# Substitutions in a minibinder against a Pantoea HicB-like antitoxin

A binder at this site had to cover aromatic and small nonpolar side chains while accommodating the acidic residues and polar backbone around them, all on a surface made of strand, loop and helix. The target was a HicB-like antitoxin domain-containing protein from Pantoea, and the starting design was an 85-residue minibinder. Nothing was measured in a lab: every structure and outcome was a computed prediction.

Target sequence: MRYPIYIHRTDTGTYSGFVPDIQGCFFAGDTFNKTIEDAASAIDAHVEFTVNEGGRIPVARTFEIYADDPDCQGGTWAYIDVDLSKYDGRSVN

Starting design: SFREEVQKVIKQIKVTMPHLNEEDRKKAQEVLDLAKELKESESDEESIEILQKARDILDEKSAPEVKLFVFLLEKALEAHLAANS

A model of the two together, with the target as the first chain:
């Protein structure tokens, strides 16, 4: 499943962001590549927690749904591809 | 390693805290302090006690983010204990 992530530069020149389709899923890094790695790790943690609680894996949407969100202005979008096959098809369809 | 996994949880707490309301942030800070103690723990028995304190912070009204942090610390300890059994 491919989750859009929103990334922005902080005042100190590091990177910070969140995953709009996963509530409370935040990440950060000193470089862009480290921030991508942190985002992937954060998504894996949130998905595992959701499954452990008996919930459904959040539906991945396209970033265009969030284009007018005031929290998503001035930064950049990327996609994180997450292998959900180990969750026995409990992903949202 | 166990310390590296706990450090990843510490980072996740720190990046999430500015986005929490005041009540949830206070609980997240308590979990953060316990995660720092867990990272420096000198025995498995001490680590188990620290994690029990972290669980005791949670109730049904705790924010999902705070429950996630405790869950991640529990996973880290479980993996560590399994590797050392």
């Amino acid at each position: 499943m491919r989750y859009p992530i929103y990334i922005h530069r902080t005042d100190t020149g590091t990177y910070s962001g969140f995953v709009p389709d996963i509530q409370g899923c935040f990440f950060a890094g000193d470089t862009f590549n480290k921030t991508i790695e942190d985002a992937a790790s954060a998504i894996d943690a949130h998905v595992e927690f959701t499954v452990n609680e008996g919930g459904r894996i959040p539906v991945a949407r396209t970033f265009e749904i969030y284009a007018d969100d005031p929290d998503c202005q001035g930064g950049t979008w990327a996609y994180i591809d997450v292998d959900l096959s180990k969750y026995d098809g409990r992903s949202v369809n | 390693s166990f310390r590296e996994e706990v450090q990843k949880v510490i980072k996740q707490i720190k990046v999430t805290m500015p986005h929490l309301n005041e009540e949830d942030r206070k609980k997240a800070q308590e979990v953060l302090d316990l995660a720092k103690e867990l990272k420096e723990s000198e025995s498995d028995e001490e680590s188990i006690e620290i994690l029990q304190k972290a669980r005791d912070i949670l109730d049904e009204k705790s924010a999902p983010e705070v429950k996630l942090f405790v869950f991640l610390l529990e996973k880290a300890l479980e993996a560590h204990l399994a590797a050392n059994s």

On the binder's helix 1, K11 paired with target D38, and K11 and Q12 hydrogen-bonded to the target backbone at A28 and F26, respectively. Binder V15, T16 and H19 gathered around target F26. On helix 4, binder K67, L68 and F71 surrounded target F49, while binder E65, L72 and K75 met target G24, A45 and E48. Each candidate was made from, and compared with, the best design so far, called the baseline.

## F71D

Relative to the baseline, F71D lowered the predicted affinity. The ring of binder F71 had rested against target E48, F49 and N52. The aspartate candidate could not be placed reliably on the target, so its contacts were unknown. Losing a broad nonpolar surface and bringing a negative charge near target E48 were both plausible costs.

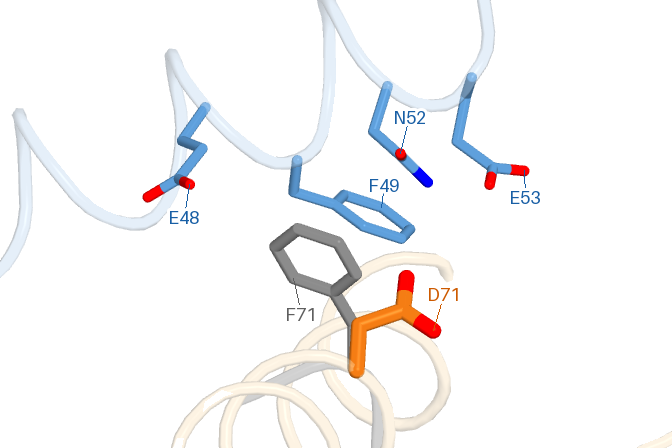
F71D laid onto the earlier design's pose, with the old side chain in gray, the new one in orange and target E48, F49, N52 and E53 in blue. Only one of the repeated predictions is pictured each time, with dashes for its possible hydrogen bonds; the text goes by what most predictions agree on, which may be fewer bonds.

## P64R

The sequence containing P64R was predicted to bind far more tightly. On binder helix 4, proline had only grazed target F49. Arginine lay against that ring, hydrogen-bonded to target T50 and formed a salt bridge with target E53. Its long aliphatic stem and charged tip appeared to suit an aromatic patch with an acidic rim, outweighing a lost contact between binder V15 and target A28. This candidate became the baseline.

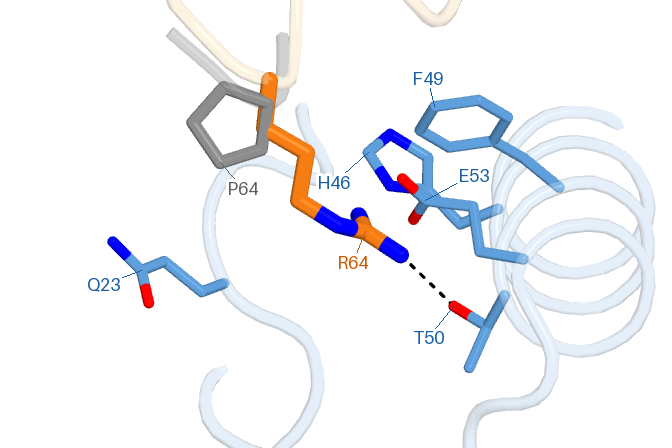
P64R with target Q23, H46, F49, T50 and E53.

## K75R

The binder bearing K75R performed about like the baseline in the predictions. In this baseline, K75 on binder helix 4 made only glancing contact with target E48, whereas arginine formed a salt bridge to it. The pairing brought no clear benefit, perhaps because water competes well for exposed charges, and lysine was retained.

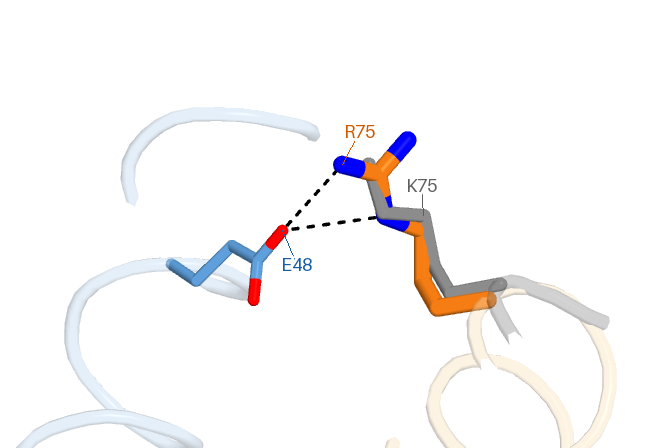
K75R with target E48.

## K75H

K75H was computed to be an affinity-reducing substitution. Histidine leaned against target E48 and hydrogen-bonded to it, a closer association than lysine had shown, so the contacts did not explain the decline. One possibility was that a mostly neutral histidine gave up an attraction to this acidic region that lysine and arginine both supplied.

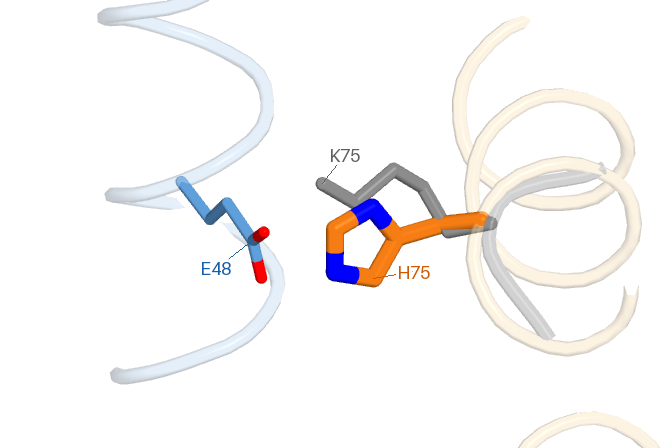
K75H with target E48.

## K11L

With K11L, predicted affinity fell far below the baseline. From binder helix 1, lysine had lain along target D38, formed a salt bridge with it and donated a hydrogen bond to the backbone of target A28. Leucine held no consistent contact with the target. Both partners called for a hydrogen-bond donor, which probably explained why a purely hydrocarbon side chain fared so poorly.

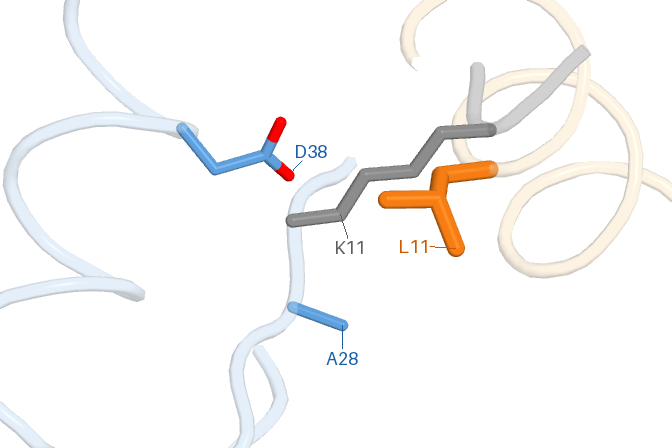
K11L with target A28 and D38.

## F71N

The candidate containing F71N was predicted to bind far more loosely. Asparagine on binder helix 4 still met target F49 but lost phenylalanine's contacts with target E48 and N52. Because asparagine is neutral, charge repulsion could not account for every loss at this position, and the missing ring was the likelier common cause.

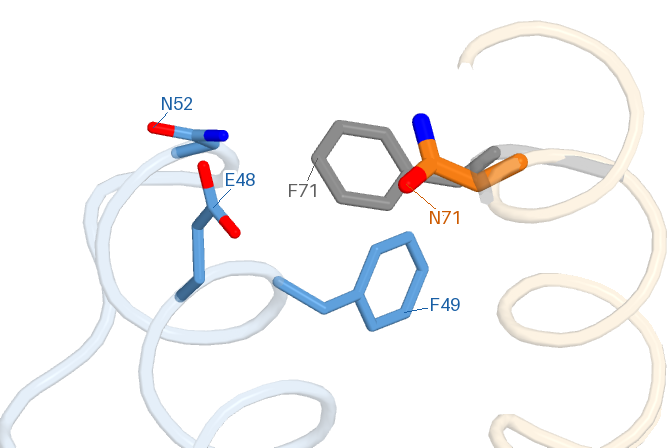
F71N with target E48, F49 and N52.

## E65R

The binder bearing E65R underperformed the baseline by a wide computed margin. Both glutamate and arginine reached from binder helix 4 to G24 in a target loop, so the contacts offered no explanation. Extra bulk, or a positive charge directly beside binder R64, may have been unfavorable.

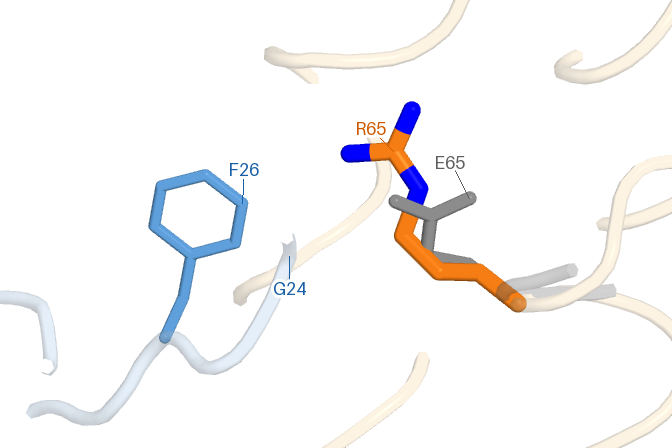
E65R with target G24 and F26.

## F71T

F71T was a strongly affinity-reducing substitution in the modelled complex. Threonine kept the contact with target F49 and gave up those with target E48 and N52. Its short, branched side chain apparently covered too little of the target helix, much as asparagine had.

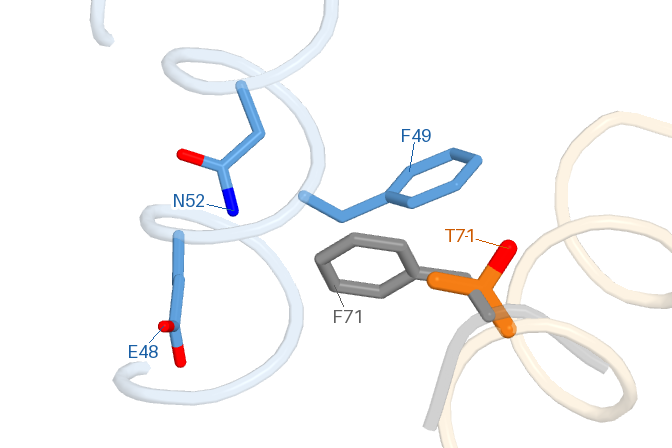
F71T with target E48, F49 and N52.

## Q12R

Q12R raised the predicted affinity above the baseline. Glutamine on binder helix 1 had hydrogen-bonded to the backbone of target F26. Arginine preserved that bond, added a salt bridge to target D38 and settled against target A42, while binder V15 regained its contact with target A28. Arginine's length and multiple donors seemed to let it serve the strand and the acidic helix at once. The baseline now carried P64R/Q12R.

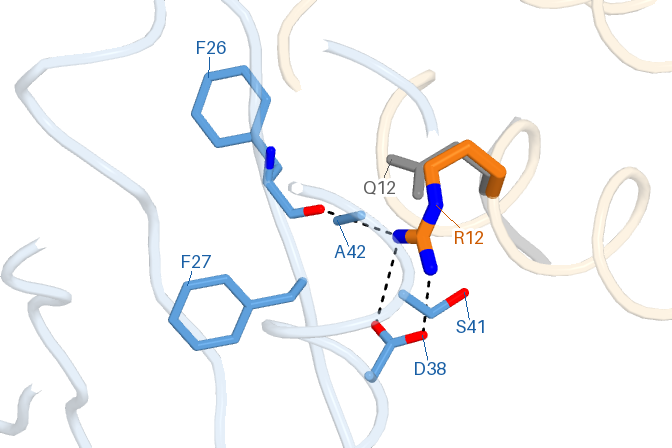
Q12R with target F26, F27, D38, S41 and A42.

## K11R

The sequence containing K11R was predicted to bind about as tightly as the baseline. By this point, binder K11 lay against target D38 and paired with its charge, but no longer bonded to target A28. Arginine kept the salt bridge and traded the close packing for a hydrogen bond to that A28 backbone. The shared positive charge appeared to matter most, and lysine stayed.

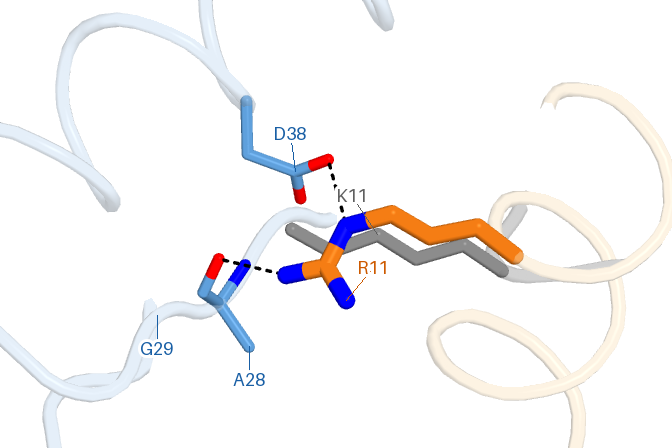
K11R with target A28, G29 and D38.

## E65S

The binder bearing E65S roughly matched the baseline in the predictions. Serine only brushed target G24, and elsewhere binder K11 lost its close packing against target D38. Neither the negative charge at binder position 65 nor its full contact with the loop seemed necessary. The substitution was not carried forward.

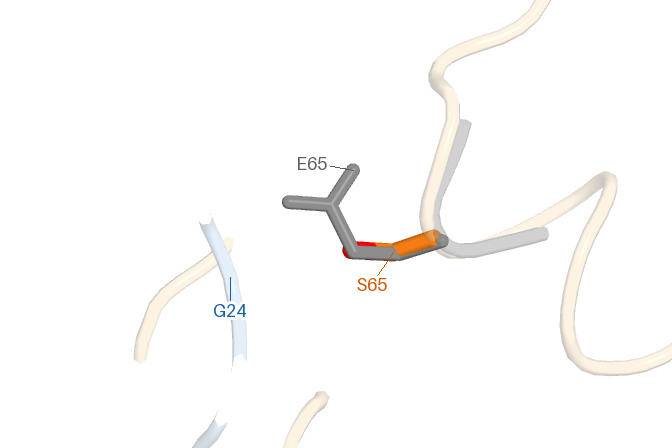
E65S with target G24.

## R12L

R12L was computed to reduce affinity. Binder R12 had linked the backbone of target F26 with the carboxylate of target D38 while resting on target A42. Leucine could make neither polar interaction and merely skimmed target F26, A42 and A45. Those faint nonpolar contacts were apparently a poor exchange, and arginine was kept.

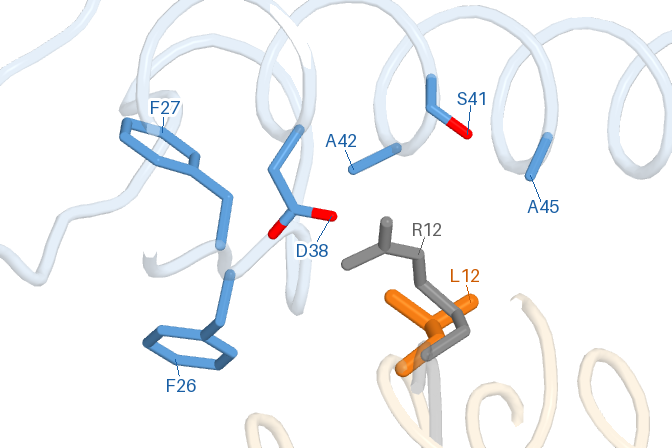
R12L with target F26, F27, D38, S41, A42 and A45.

## F71I

Relative to the baseline, F71I lowered the predicted affinity sharply. Of phenylalanine's partners, isoleucine retained only target F49, suggesting that hydrophobicity alone could not replace the flat ring. The wider interface also shifted. Binder T16, R64 and L68 gained contacts with target F26, the Q23 backbone and A45, respectively, but binder K11 lost its hold on target D38, and binder R12 lost its hydrogen bond to target F26. These distant losses may have added to the cost.

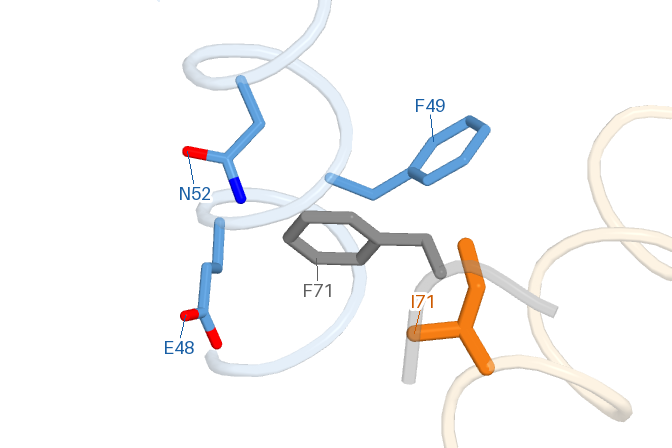
F71I with target E48, F49 and N52.

## K67W

The candidate containing K67W bound with essentially unchanged predicted tightness. Tryptophan on binder helix 4 sat against target F49, as lysine had, and found no further partner. A large ring here seemed to offer little beyond lysine's aliphatic stem, so the baseline stood.

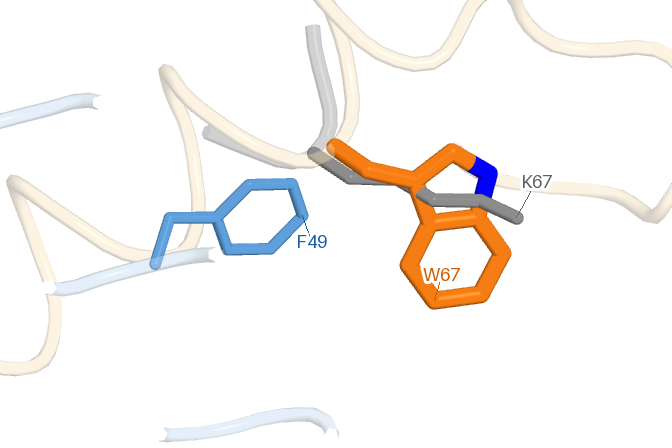
K67W with target F49.

## K67A

The binder bearing K67A was predicted to perform like the baseline, and it was not adopted. Alanine kept only a trace of lysine's contact with target F49. Since both enlarging and trimming the side chain had little effect, binder position 67 probably contributed little, with binder R64, L68 and F71 already covering that ring.

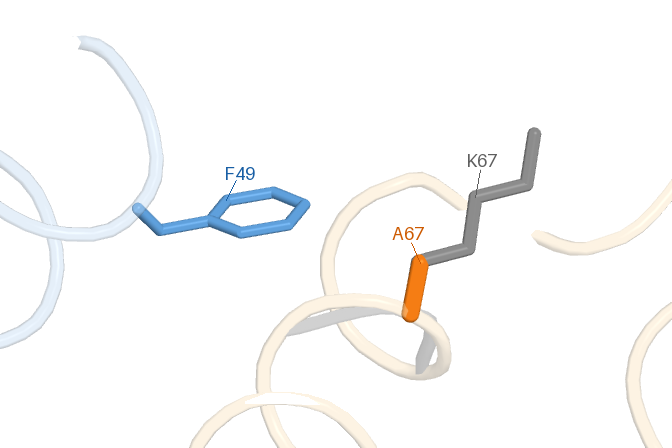
K67A with target F49.

## E65Q

E65Q was an affinity-neutral substitution in the modelled complex, leaving the baseline unchanged. Glutamine lay against target G24 as glutamate had. Together with serine, this suggested that arginine's penalty at binder position 65 arose from its own size or charge rather than from removal of the acid.

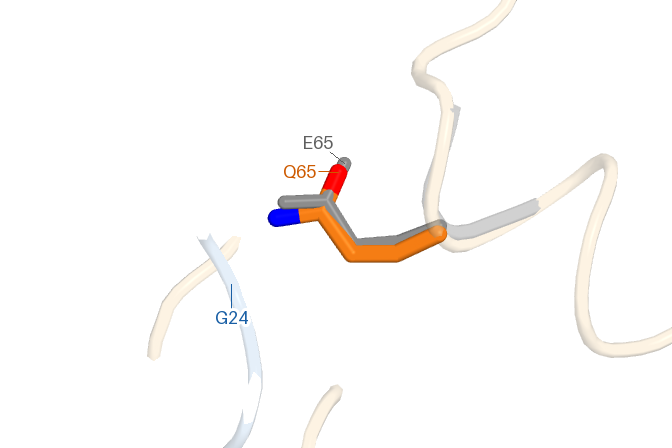
E65Q with target G24.

## The resulting design

The best design overall carried Q12R/P64R. It was predicted to bind far better than the starting design, and its interface was modelled with confidence.

Final sequence: SFREEVQKVIKRIKVTMPHLNEEDRKKAQEVLDLAKELKESESDEESIEILQKARDILDEKSAREVKLFVFLLEKALEAHLAANS

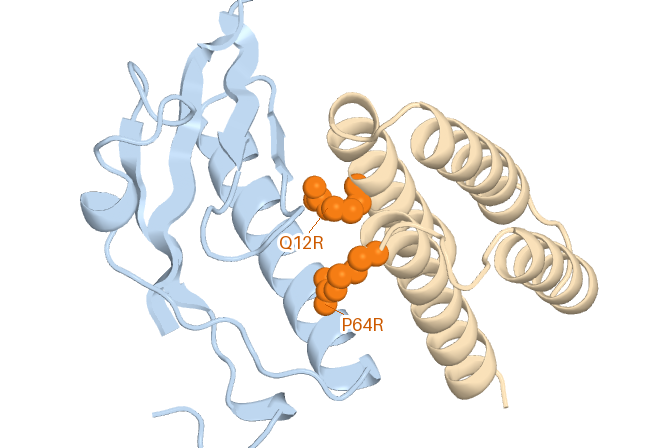
The whole final complex, with the target in pale blue, the binder in pale orange and the Q12R/P64R side chains as orange spheres.

## What the predictions favored

The predictions favored a binder that covered target F26 and F49 and reached the neighboring acids with long, positively charged side chains. On binder helix 1, this meant lysine or arginine at 11 for target D38, and arginine at 12 to join that acid to the strand backbone. On binder helix 4, it meant arginine at 64 spanning target F49, T50 and E53, and phenylalanine at 71 across target E48, F49 and N52. Binder V15, H19, L68 and L72 supplied further packing, although their importance was not tested.

The other tested binder positions allowed some latitude: lysine, tryptophan or alanine at 67, glutamate, glutamine or serine at 65, and lysine or arginine at 75. The predictions disfavored leucine at 11 or 12, smaller nonaromatic residues at 71, histidine at 75 and arginine at 65. Added positive charge helped only where the new side chain found an acidic partner on the target.